# Side-chain recognition between a minibinder and flagellar protein FlbD

Target, bacterial flagellar protein FlbD: MIKLTRFDGSEFAVNADFIKFVEAAPDTIVTLTSDQKLLVLETVDEVIERVIEYKRLAYGRLPEKIDRGNEEKVIES

Starting minibinder: MNPRELLRAALAADTSDDRTYAVYDYLRTRSLPVLRRALRVYRRHFRREVRRAGRRYKFYRDLKAHIKLIREEIRRAEQ

Folding the sequences together gives this model.
């Protein structure tokens, strides 16, 4: 989940995996896989950054288990 | 579609997000006179409903946001 802000200032959370398009036209429009379109206050770059951070937190921890018979306990952070 | 029809169509949309996008989409290609008319239509309606129900008006937040969108588009057109 990532938090975004509607044009009315209210926050909402969206599943980043359901984001299809993010475009500036000129304001930021997020298109969901359902084809619903959302107007948000964040810039395209801000939305992308939050998606990257989400993926880093959600998936980065799985590769951190490097004790599968390779270089165990080499990196802690 | 004229601004009164926009307001009616926007209020008929299923969700707040659909209402906001409908207004945004309408405004993209409109001339300055149409934008100014839209602002007047929205403000007249907003004032009428707020007089009746105050902040409990069902679309209070939506109309405030739509008015803000229209004002921003007018500003862009005047630049």
């Amino acid at each position: 989940m990532i938090k975004l802000t509607r044009f009315d200032g209210s926050e909402f959370a969206v599943n980043a995996d359901f984001i299809k398009f993010v475009e500036a036209a000129p304001d930021t429009i997020v298109t969901l896989t359902s084809d619903q379109k959302l107007l948000v206050l964040e810039t395209v770059d801000e939305v992308i950054e939050r998606v990257i951070e989400y993926k880093r937190l959600a998936y980065g921890r799985l590769p951190e288990k490097i004790d599968r018979g390779n270089e165990e306990k080499v990196i802690e952070s | 579609m004229n601004p009164r029809e926009l307001l009616r169509a926007a209020l008929a949309a299923d969700t707040s997000d659909d209402r906001t996008y409908a207004v945004y989409d309408y405004l993209r290609t409109r001339s300055l006179p149409v934008l100014r008319r839209a602002l007047r239509v929205y403000r007249r309606h907003f004032r009428r409903e707020v007089r009746r129900a105050g902040r409990r008006y069902k679309f209070y937040r939506d109309l405030k946001a739509h008015i803000k969108l229209i004002r921003e588009e007018i500003r862009r057109a005047e630049q």

All structures and binding outcomes described here were computed predictions, not measurements.

## Mutant 1

The binder received methionine in place of Tyr21, which lay against target Ile29 and Lys37, and lysine in place of Glu72, which sat near the like-charged target Asp27. The mutant was predicted to associate more readily than the starting design and became the parent sequence.

Met21 kept both contacts and added target Leu39. Lys72 met target Phe7 and formed a salt bridge with Asp27, which also gained a hydrogen bond from binder Tyr24. Turning repulsion into attraction probably helped, although neither mutation was tested alone.

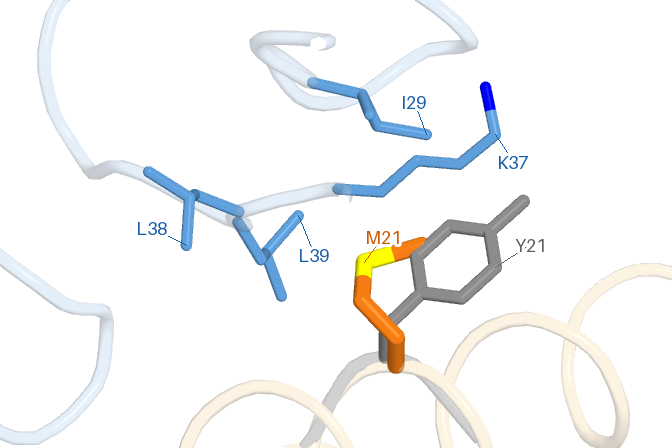
Methionine (orange) in place of Tyr21 (gray), with target Ile29, Lys37, Leu38 and Leu39 (blue). Only one of the repeated predictions is pictured each time, with dashes for its possible hydrogen bonds; the description keeps to bonds found in a majority of the models.

## Mutant 2

Valine stood in place of Thr29, glutamate in place of Ala53 and phenylalanine in place of Glu73. Only Glu73 had stayed near the target, beside Asp27. With these mutations, predicted affinity climbed, and all three were carried forward.

Phe73 merely grazed Asp27, the other two made no lasting contact, and binder Tyr24 settled against target Ala25. Removing another negative charge near Asp27 was a plausible cause.

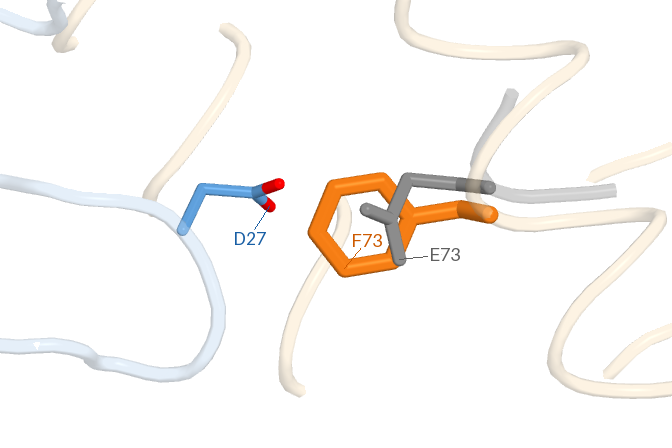
Phenylalanine in place of Glu73, with target Asp27.

## Mutant 3

This mutant carried arginine in place of Tyr24, threonine back in place of the noncontacting Val29, and tryptophan in place of Phe73, which had grazed target Asp27. Tyr24 had hydrogen-bonded to target Ala25 and Asp27 and touched Ile29 and Leu39. Following these mutations, the complex showed improved predicted binding, and the mutant became the parent sequence.

Arg24 retained only Ile29 and Ala25, including the backbone hydrogen bond, and binder Met21 lost Leu39. Trp73 rested on target Pro26. Aromatic rings often stack well on proline, which may have offset the losses.

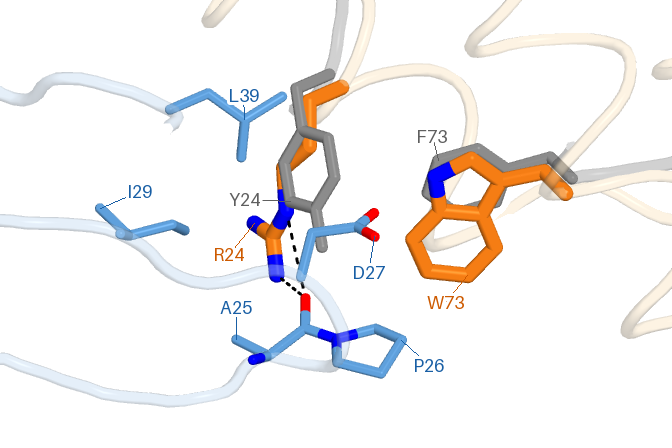
Arginine in place of Tyr24 and tryptophan in place of Phe73, with target Ala25, Pro26 and Asp27.

## Mutant 4

Isoleucine was put in place of Asp17, which touched target Leu38 and formed a salt bridge with Arg6, and alanine in place of Lys68, which leaned on target Phe7. Set against the parent sequence, predicted affinity came out far behind, and the mutant was dropped.

No reliable binding arrangement emerged, perhaps because isoleucine could not pair with arginine and alanine offered Phe7 little surface.

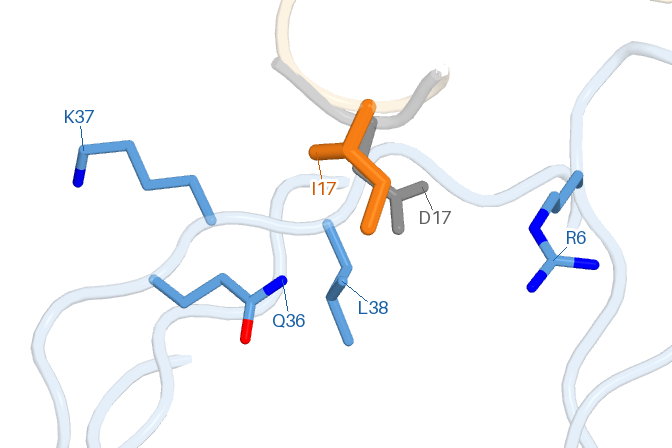
Isoleucine in place of Asp17, with target Arg6 and Leu38.

## Mutant 5

Tyrosine stood in place of Arg24, proline in place of Arg61 and valine in place of Trp73. On the target, Arg24 had touched Ala25 and Ile29, Arg61 the Asp8 backbone, and Trp73 Pro26. The mutant was expected to associate less readily, so the parent sequence remained.

Tyr24 recovered its earlier contacts, but Pro61 and Val73 held none, and binder Lys68 left target Phe7. Proline may also have disturbed its helix.

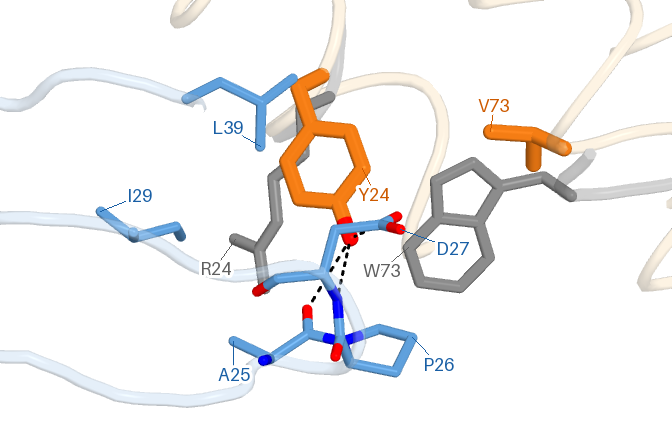
Tyrosine in place of Arg24 and valine in place of Trp73, with target Ala25, Pro26 and Asp27.

## Mutant 6

The binder took phenylalanine in place of Trp73 and glutamine in place of Arg76. Both old residues had covered target Pro26, and Arg76 had paired with target Asp27. Where these mutations were made, predicted affinity fell steeply, and neither was kept.

Phe73 lost steady contact and Gln76 only brushed Pro26. Uncovering the proline while breaking a salt bridge probably explained the loss.

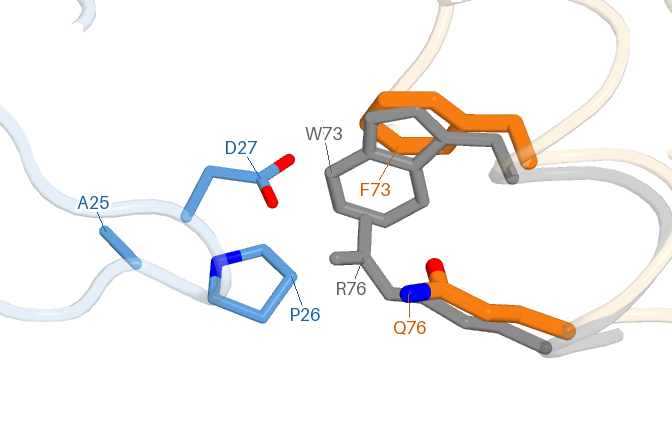
Glutamine in place of Arg76 and phenylalanine in place of Trp73, with target Pro26 and Asp27.

## Mutant 7

Lysine went in place of Arg61, which hydrogen-bonded to the target's Asp8 backbone, and serine in place of Ala65, which also touched Asp8. Following these mutations, predicted binding was essentially unchanged, and the parent sequence stayed.

Ser65 preserved its contact while Lys61 only skimmed Asp8, suggesting that the hydrogen bond was dispensable.

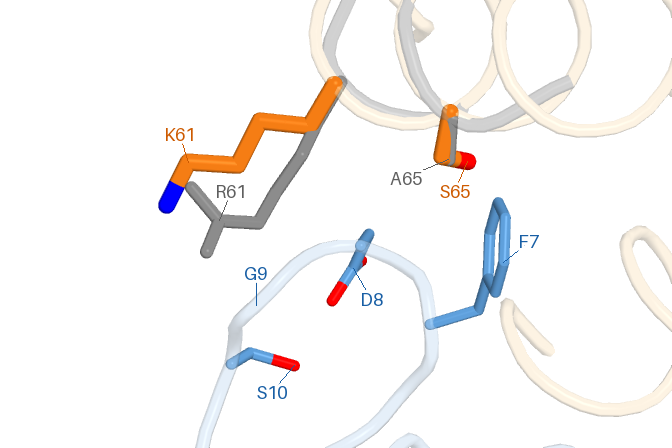
Serine in place of Ala65 and lysine in place of Arg61, with target Phe7 and Asp8.

## Mutant 8

This mutant had tyrosine in place of Arg24, glycine in place of Lys68 and valine in place of Trp73, altering the partners of target Ala25 and Ile29, Phe7, and Pro26, respectively. Its predicted affinity came out behind that of the parent sequence, which was retained.

Tyr24 again reached target Asp27 and Leu39, but Gly68 and Val73 made no stable contact. Those losses, perhaps with glycine's weak helix propensity, apparently outweighed the gains.

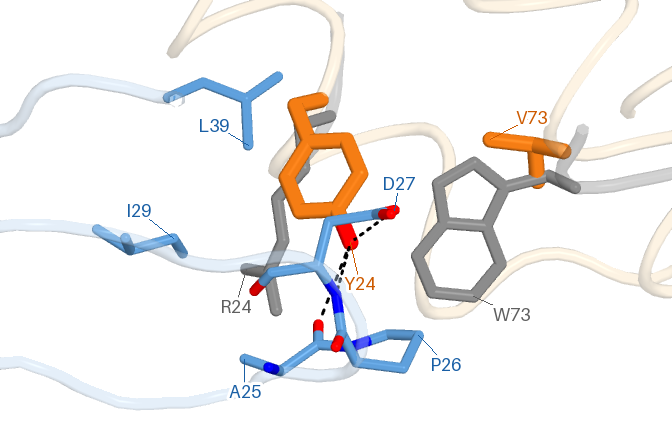
Tyrosine in place of Arg24 and valine in place of Trp73, with target Pro26, Asp27 and Leu39.

## Mutant 9

Lysine stood in place of Arg61, the partner of target Asp8, and alanine in place of Leu69, which spanned target Phe7 and Leu39. The mutant was predicted to associate far less readily and was set aside.

Lys61 still touched Asp8, but Ala69 reached only Phe7. Since mutant 7 had tolerated Lys61, lost hydrophobic bulk at position 69 was the likelier cause.

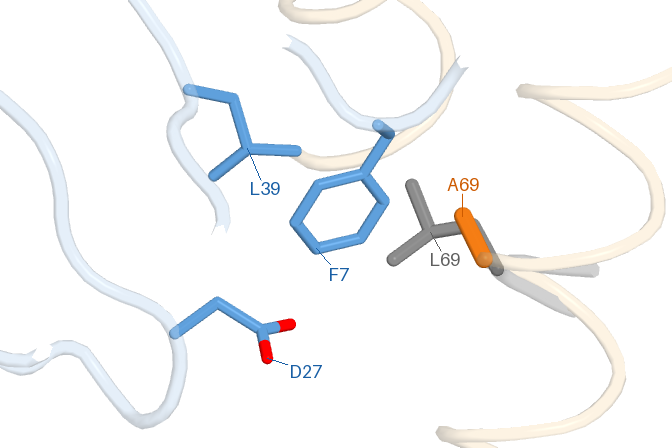
Alanine in place of Leu69, with target Phe7 and Leu39.

## Mutant 10

The mutations were leucine in place of Asp17, glutamine in place of Arg24 and glutamate in place of Arg76. On the target, Asp17 had paired with Arg6, Arg24 with the Ala25 backbone and Arg76 with Asp27. Here modelled affinity dropped sharply, and the parent sequence stood.

The binder could not be placed with confidence. Both salt bridges were presumably lost, and Glu76 may have repelled Asp27.

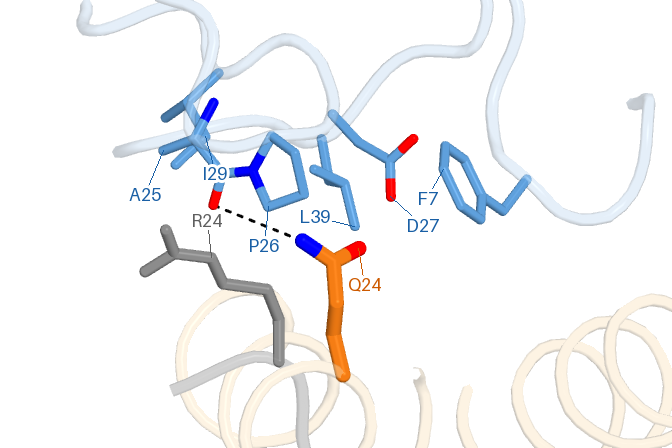
Glutamine in place of Arg24, with target Ala25 and Ile29.

## Mutant 11

Serine went in place of Thr15, a noncontacting loop residue, with glycine in place of Lys68 and valine in place of Trp73, which touched target Phe7 and Pro26, respectively. The resulting complex showed severely impaired predicted binding, and nothing was carried forward.

None of the new residues held the target. Mutant 8 shared Gly68 and Val73 yet suffered less, so its Tyr24 may have cushioned the loss.

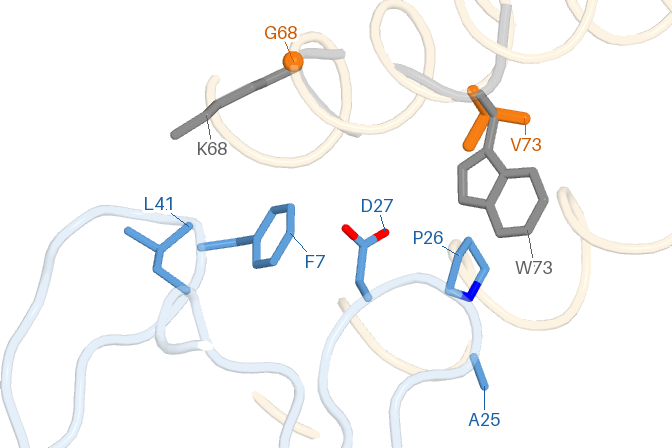
Valine in place of Trp73 and glycine in place of Lys68, with target Phe7 and Pro26.

## Mutant 12

Tyrosine appeared both in place of Lys68, beside target Phe7, and in place of Arg76, beside target Pro26 and Asp27. Predicted affinity trailed that of the parent sequence, which was kept.

The tyrosines retained those partners, but a hydrogen bond replaced the salt bridge to Asp27, and binder Met21 lost target Ile29. The missing positive charge may have mattered.

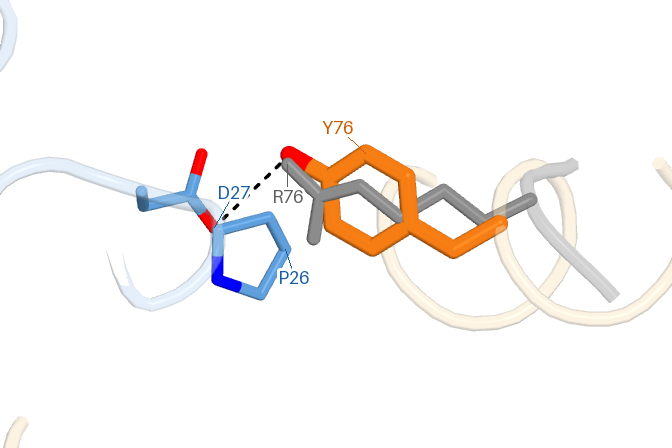
Tyrosine in place of Arg76, with target Pro26 and Asp27.

## Mutant 13

The binder carried serine in place of Met21, tyrosine in place of Arg61 and glutamate in place of Arg76. On the target, Met21 had touched Ile29 and Lys37, Arg61 Asp8, and Arg76 Pro26 and Asp27. The mutant was expected to associate much less readily and was discarded.

Its position on the target was uncertain. Lost nonpolar surface and repulsion from Asp27 were both plausible causes.

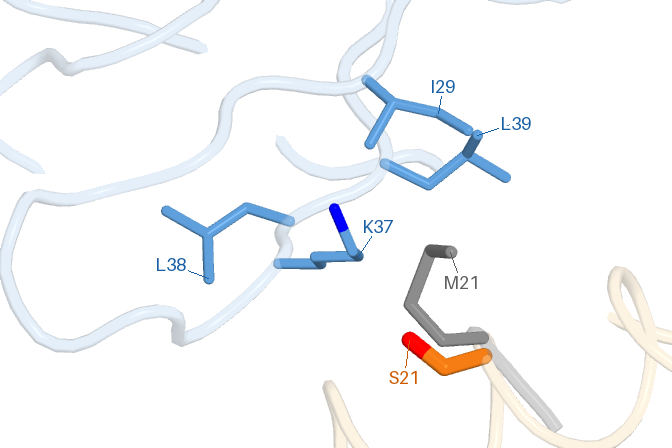
Serine in place of Met21, overlaid on the parent's pose, with target Ile29 and Lys37.

## Mutant 14

Asparagine stood in place of Asp17, tyrosine in place of Leu69 and tryptophan in place of Arg76. Asp17 and Arg76 had paired with target Arg6 and Asp27, while Leu69 covered target Phe7 and Leu39. With these mutations, computed affinity plunged, leaving the parent sequence unchanged.

No dependable complex was obtained. The neutral replacements could not form salt bridges, and Tyr69 may have crowded its site.

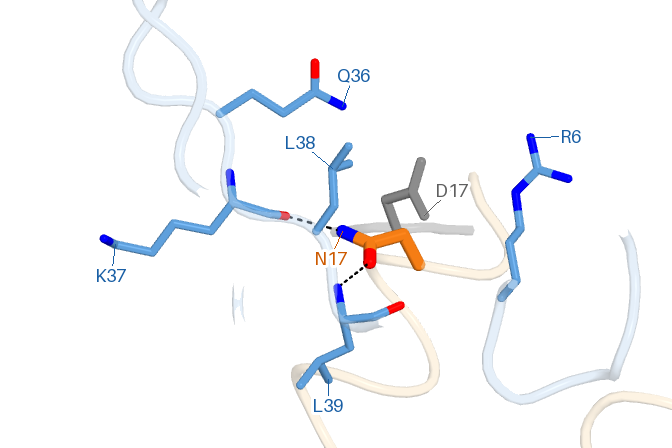
Asparagine in place of Asp17, with target Arg6 and Leu38.

## Mutant 15

Leucine went in place of Met21, which touched target Ile29 and Lys37, and threonine in place of Arg24, which touched target Ala25 and Ile29. Following these mutations, the complex showed impaired predicted binding, and neither was adopted.

Leu21 lay along target Lys37, Leu38 and Leu39, while Thr24 scarcely reached Leu39. The shorter, branched side chains seemed unable to cover Ala25 and Ile29.

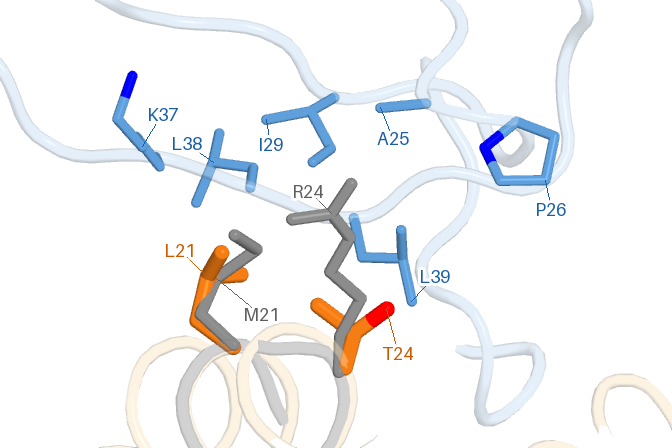
Leucine in place of Met21 and threonine in place of Arg24, with target Ala25, Ile29 and Leu39.

## Mutant 16

This mutant had glycine in place of Arg61, which bonded to target Asp8, and isoleucine in place of Trp73, which rested on target Pro26. Set against the parent sequence, its predicted affinity came out far behind, and it was dropped.

Gly61 hardly met Asp8, Ile73 had no steady partner, and binder Asp17 lost its packing against target Arg6. Losing the tryptophan ring and loosening the helix may both have contributed.

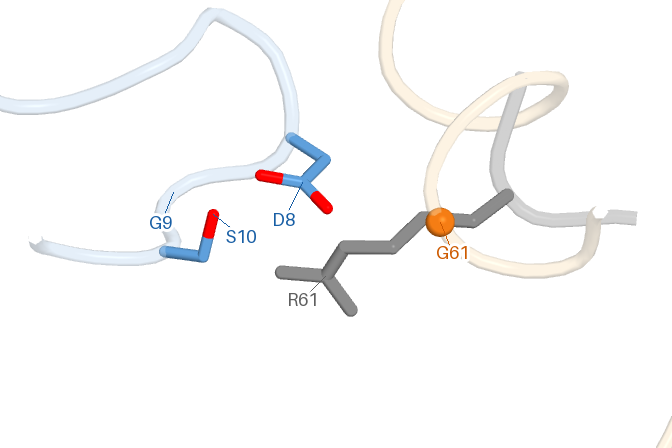
Glycine in place of Arg61, with target Asp8, Gly9 and Ser10.

## Mutant 17

Glutamate stood in place of Asp17, valine in place of Met21 and threonine in place of Lys68, whose respective target partners included Arg6, Ile29 and Phe7. The mutant was predicted to associate far less readily and was not kept.

No trustworthy contacts were available to explain this. Glutamate preserved the charge, so its extra length or the two short, β-branched residues may have been responsible.

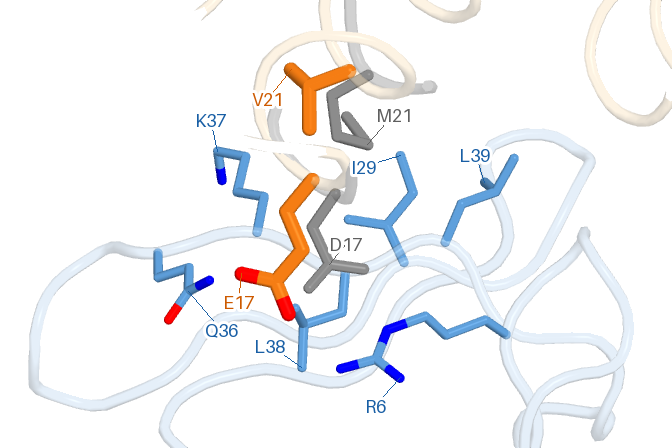
Glutamate in place of Asp17 and valine in place of Met21, overlaid on the parent's pose, with target Arg6 and Ile29.

## Mutant 18

The binder took isoleucine in place of Ser16, which brushed target Arg6, and aspartate in place of Met21, which lay on target Ile29 and Lys37. Where these mutations were made, predicted affinity fell heavily, and the parent sequence remained.

The binding geometry was unresolved. Burying a carboxylate against nonpolar Ile29 would probably be costly, though Ile16 could also have contributed.

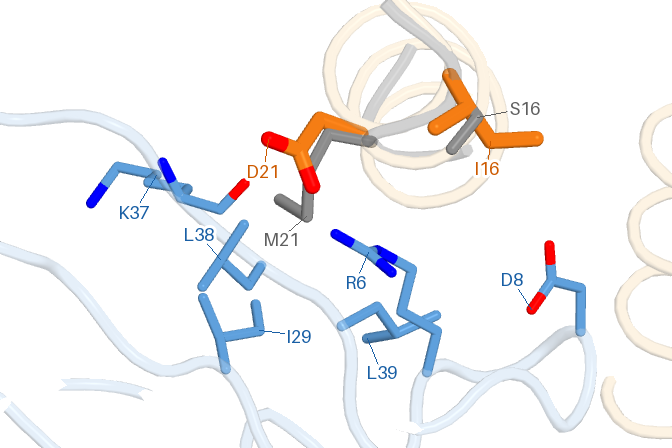
Aspartate in place of Met21 and isoleucine in place of Ser16, overlaid on the parent's pose, with target Arg6 and Ile29.

## Mutant 19

Tyrosine went in place of Arg24, glycine in place of Lys68 and phenylalanine in place of Trp73, whose respective target partners included Ala25, Phe7 and Pro26. Following these mutations, the complex showed weaker predicted binding, and none was retained.

Tyr24 regained its hydrogen bonds, but Gly68 lost Phe7, Phe73 only skimmed target Asp27, and binder Arg76 left Pro26. The smaller ring apparently could not cover the proline as tryptophan had.

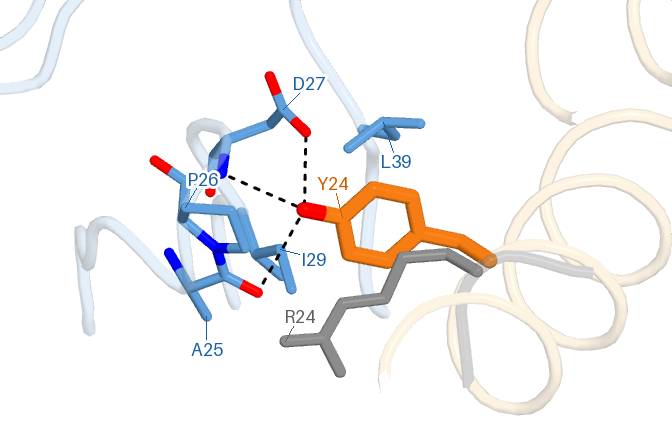
Tyrosine in place of Arg24, with target Ala25, Asp27, Ile29 and Leu39.

## What FlbD asked of a binder

Mutant 3 was the best design, with a confidently modelled interface and far better predicted binding than the start. It carried forward Met21, Arg24, Lys72, Trp73 and the noncontacting Glu53.

Final sequence: MNPRELLRAALAADTSDDRTMAVRDYLRTRSLPVLRRALRVYRRHFRREVRREGRRYKFYRDLKAHIKLIRKWIRRAEQ

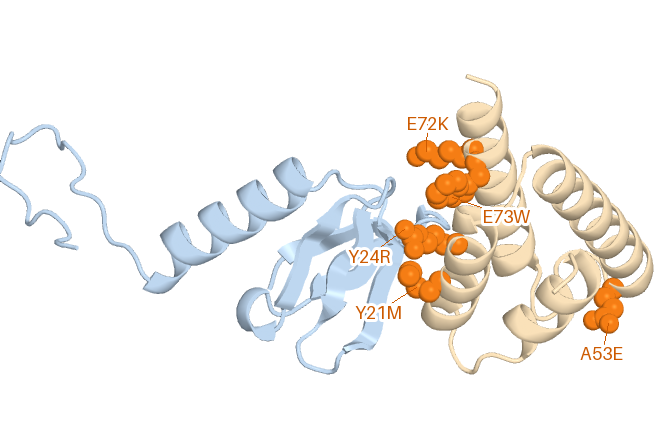
The final complex, with the target pale blue, the binder pale orange and side chains differing from the start as orange spheres.

The predictions favored two binder helices combining complementary charge with nonpolar cover. On one, Asp17 paired with target Arg6, methionine at 21 covered target Ile29 and Lys37, and a long hydrogen-bond donor at 24 reached the target's Ala25 backbone. Arginine and tyrosine both made that bond, and no mutant compared them alone.

On the other helix, the predictions favored positive residues at 72 and 76 facing target Asp27, tryptophan at 73 over target Pro26, leucine at 69 across target Phe7 and Leu39, and a long side chain such as lysine at 68 beside Phe7. Positions 61 and 65 tolerated conservative mutations.

The predictions disfavored acidic residues near target Asp27, replacement of binder Asp17, small or charged residues at 21, and shortened side chains at 24, 68, 69 or 73. Because the mutations always came in groups, each single-position preference remained an inference.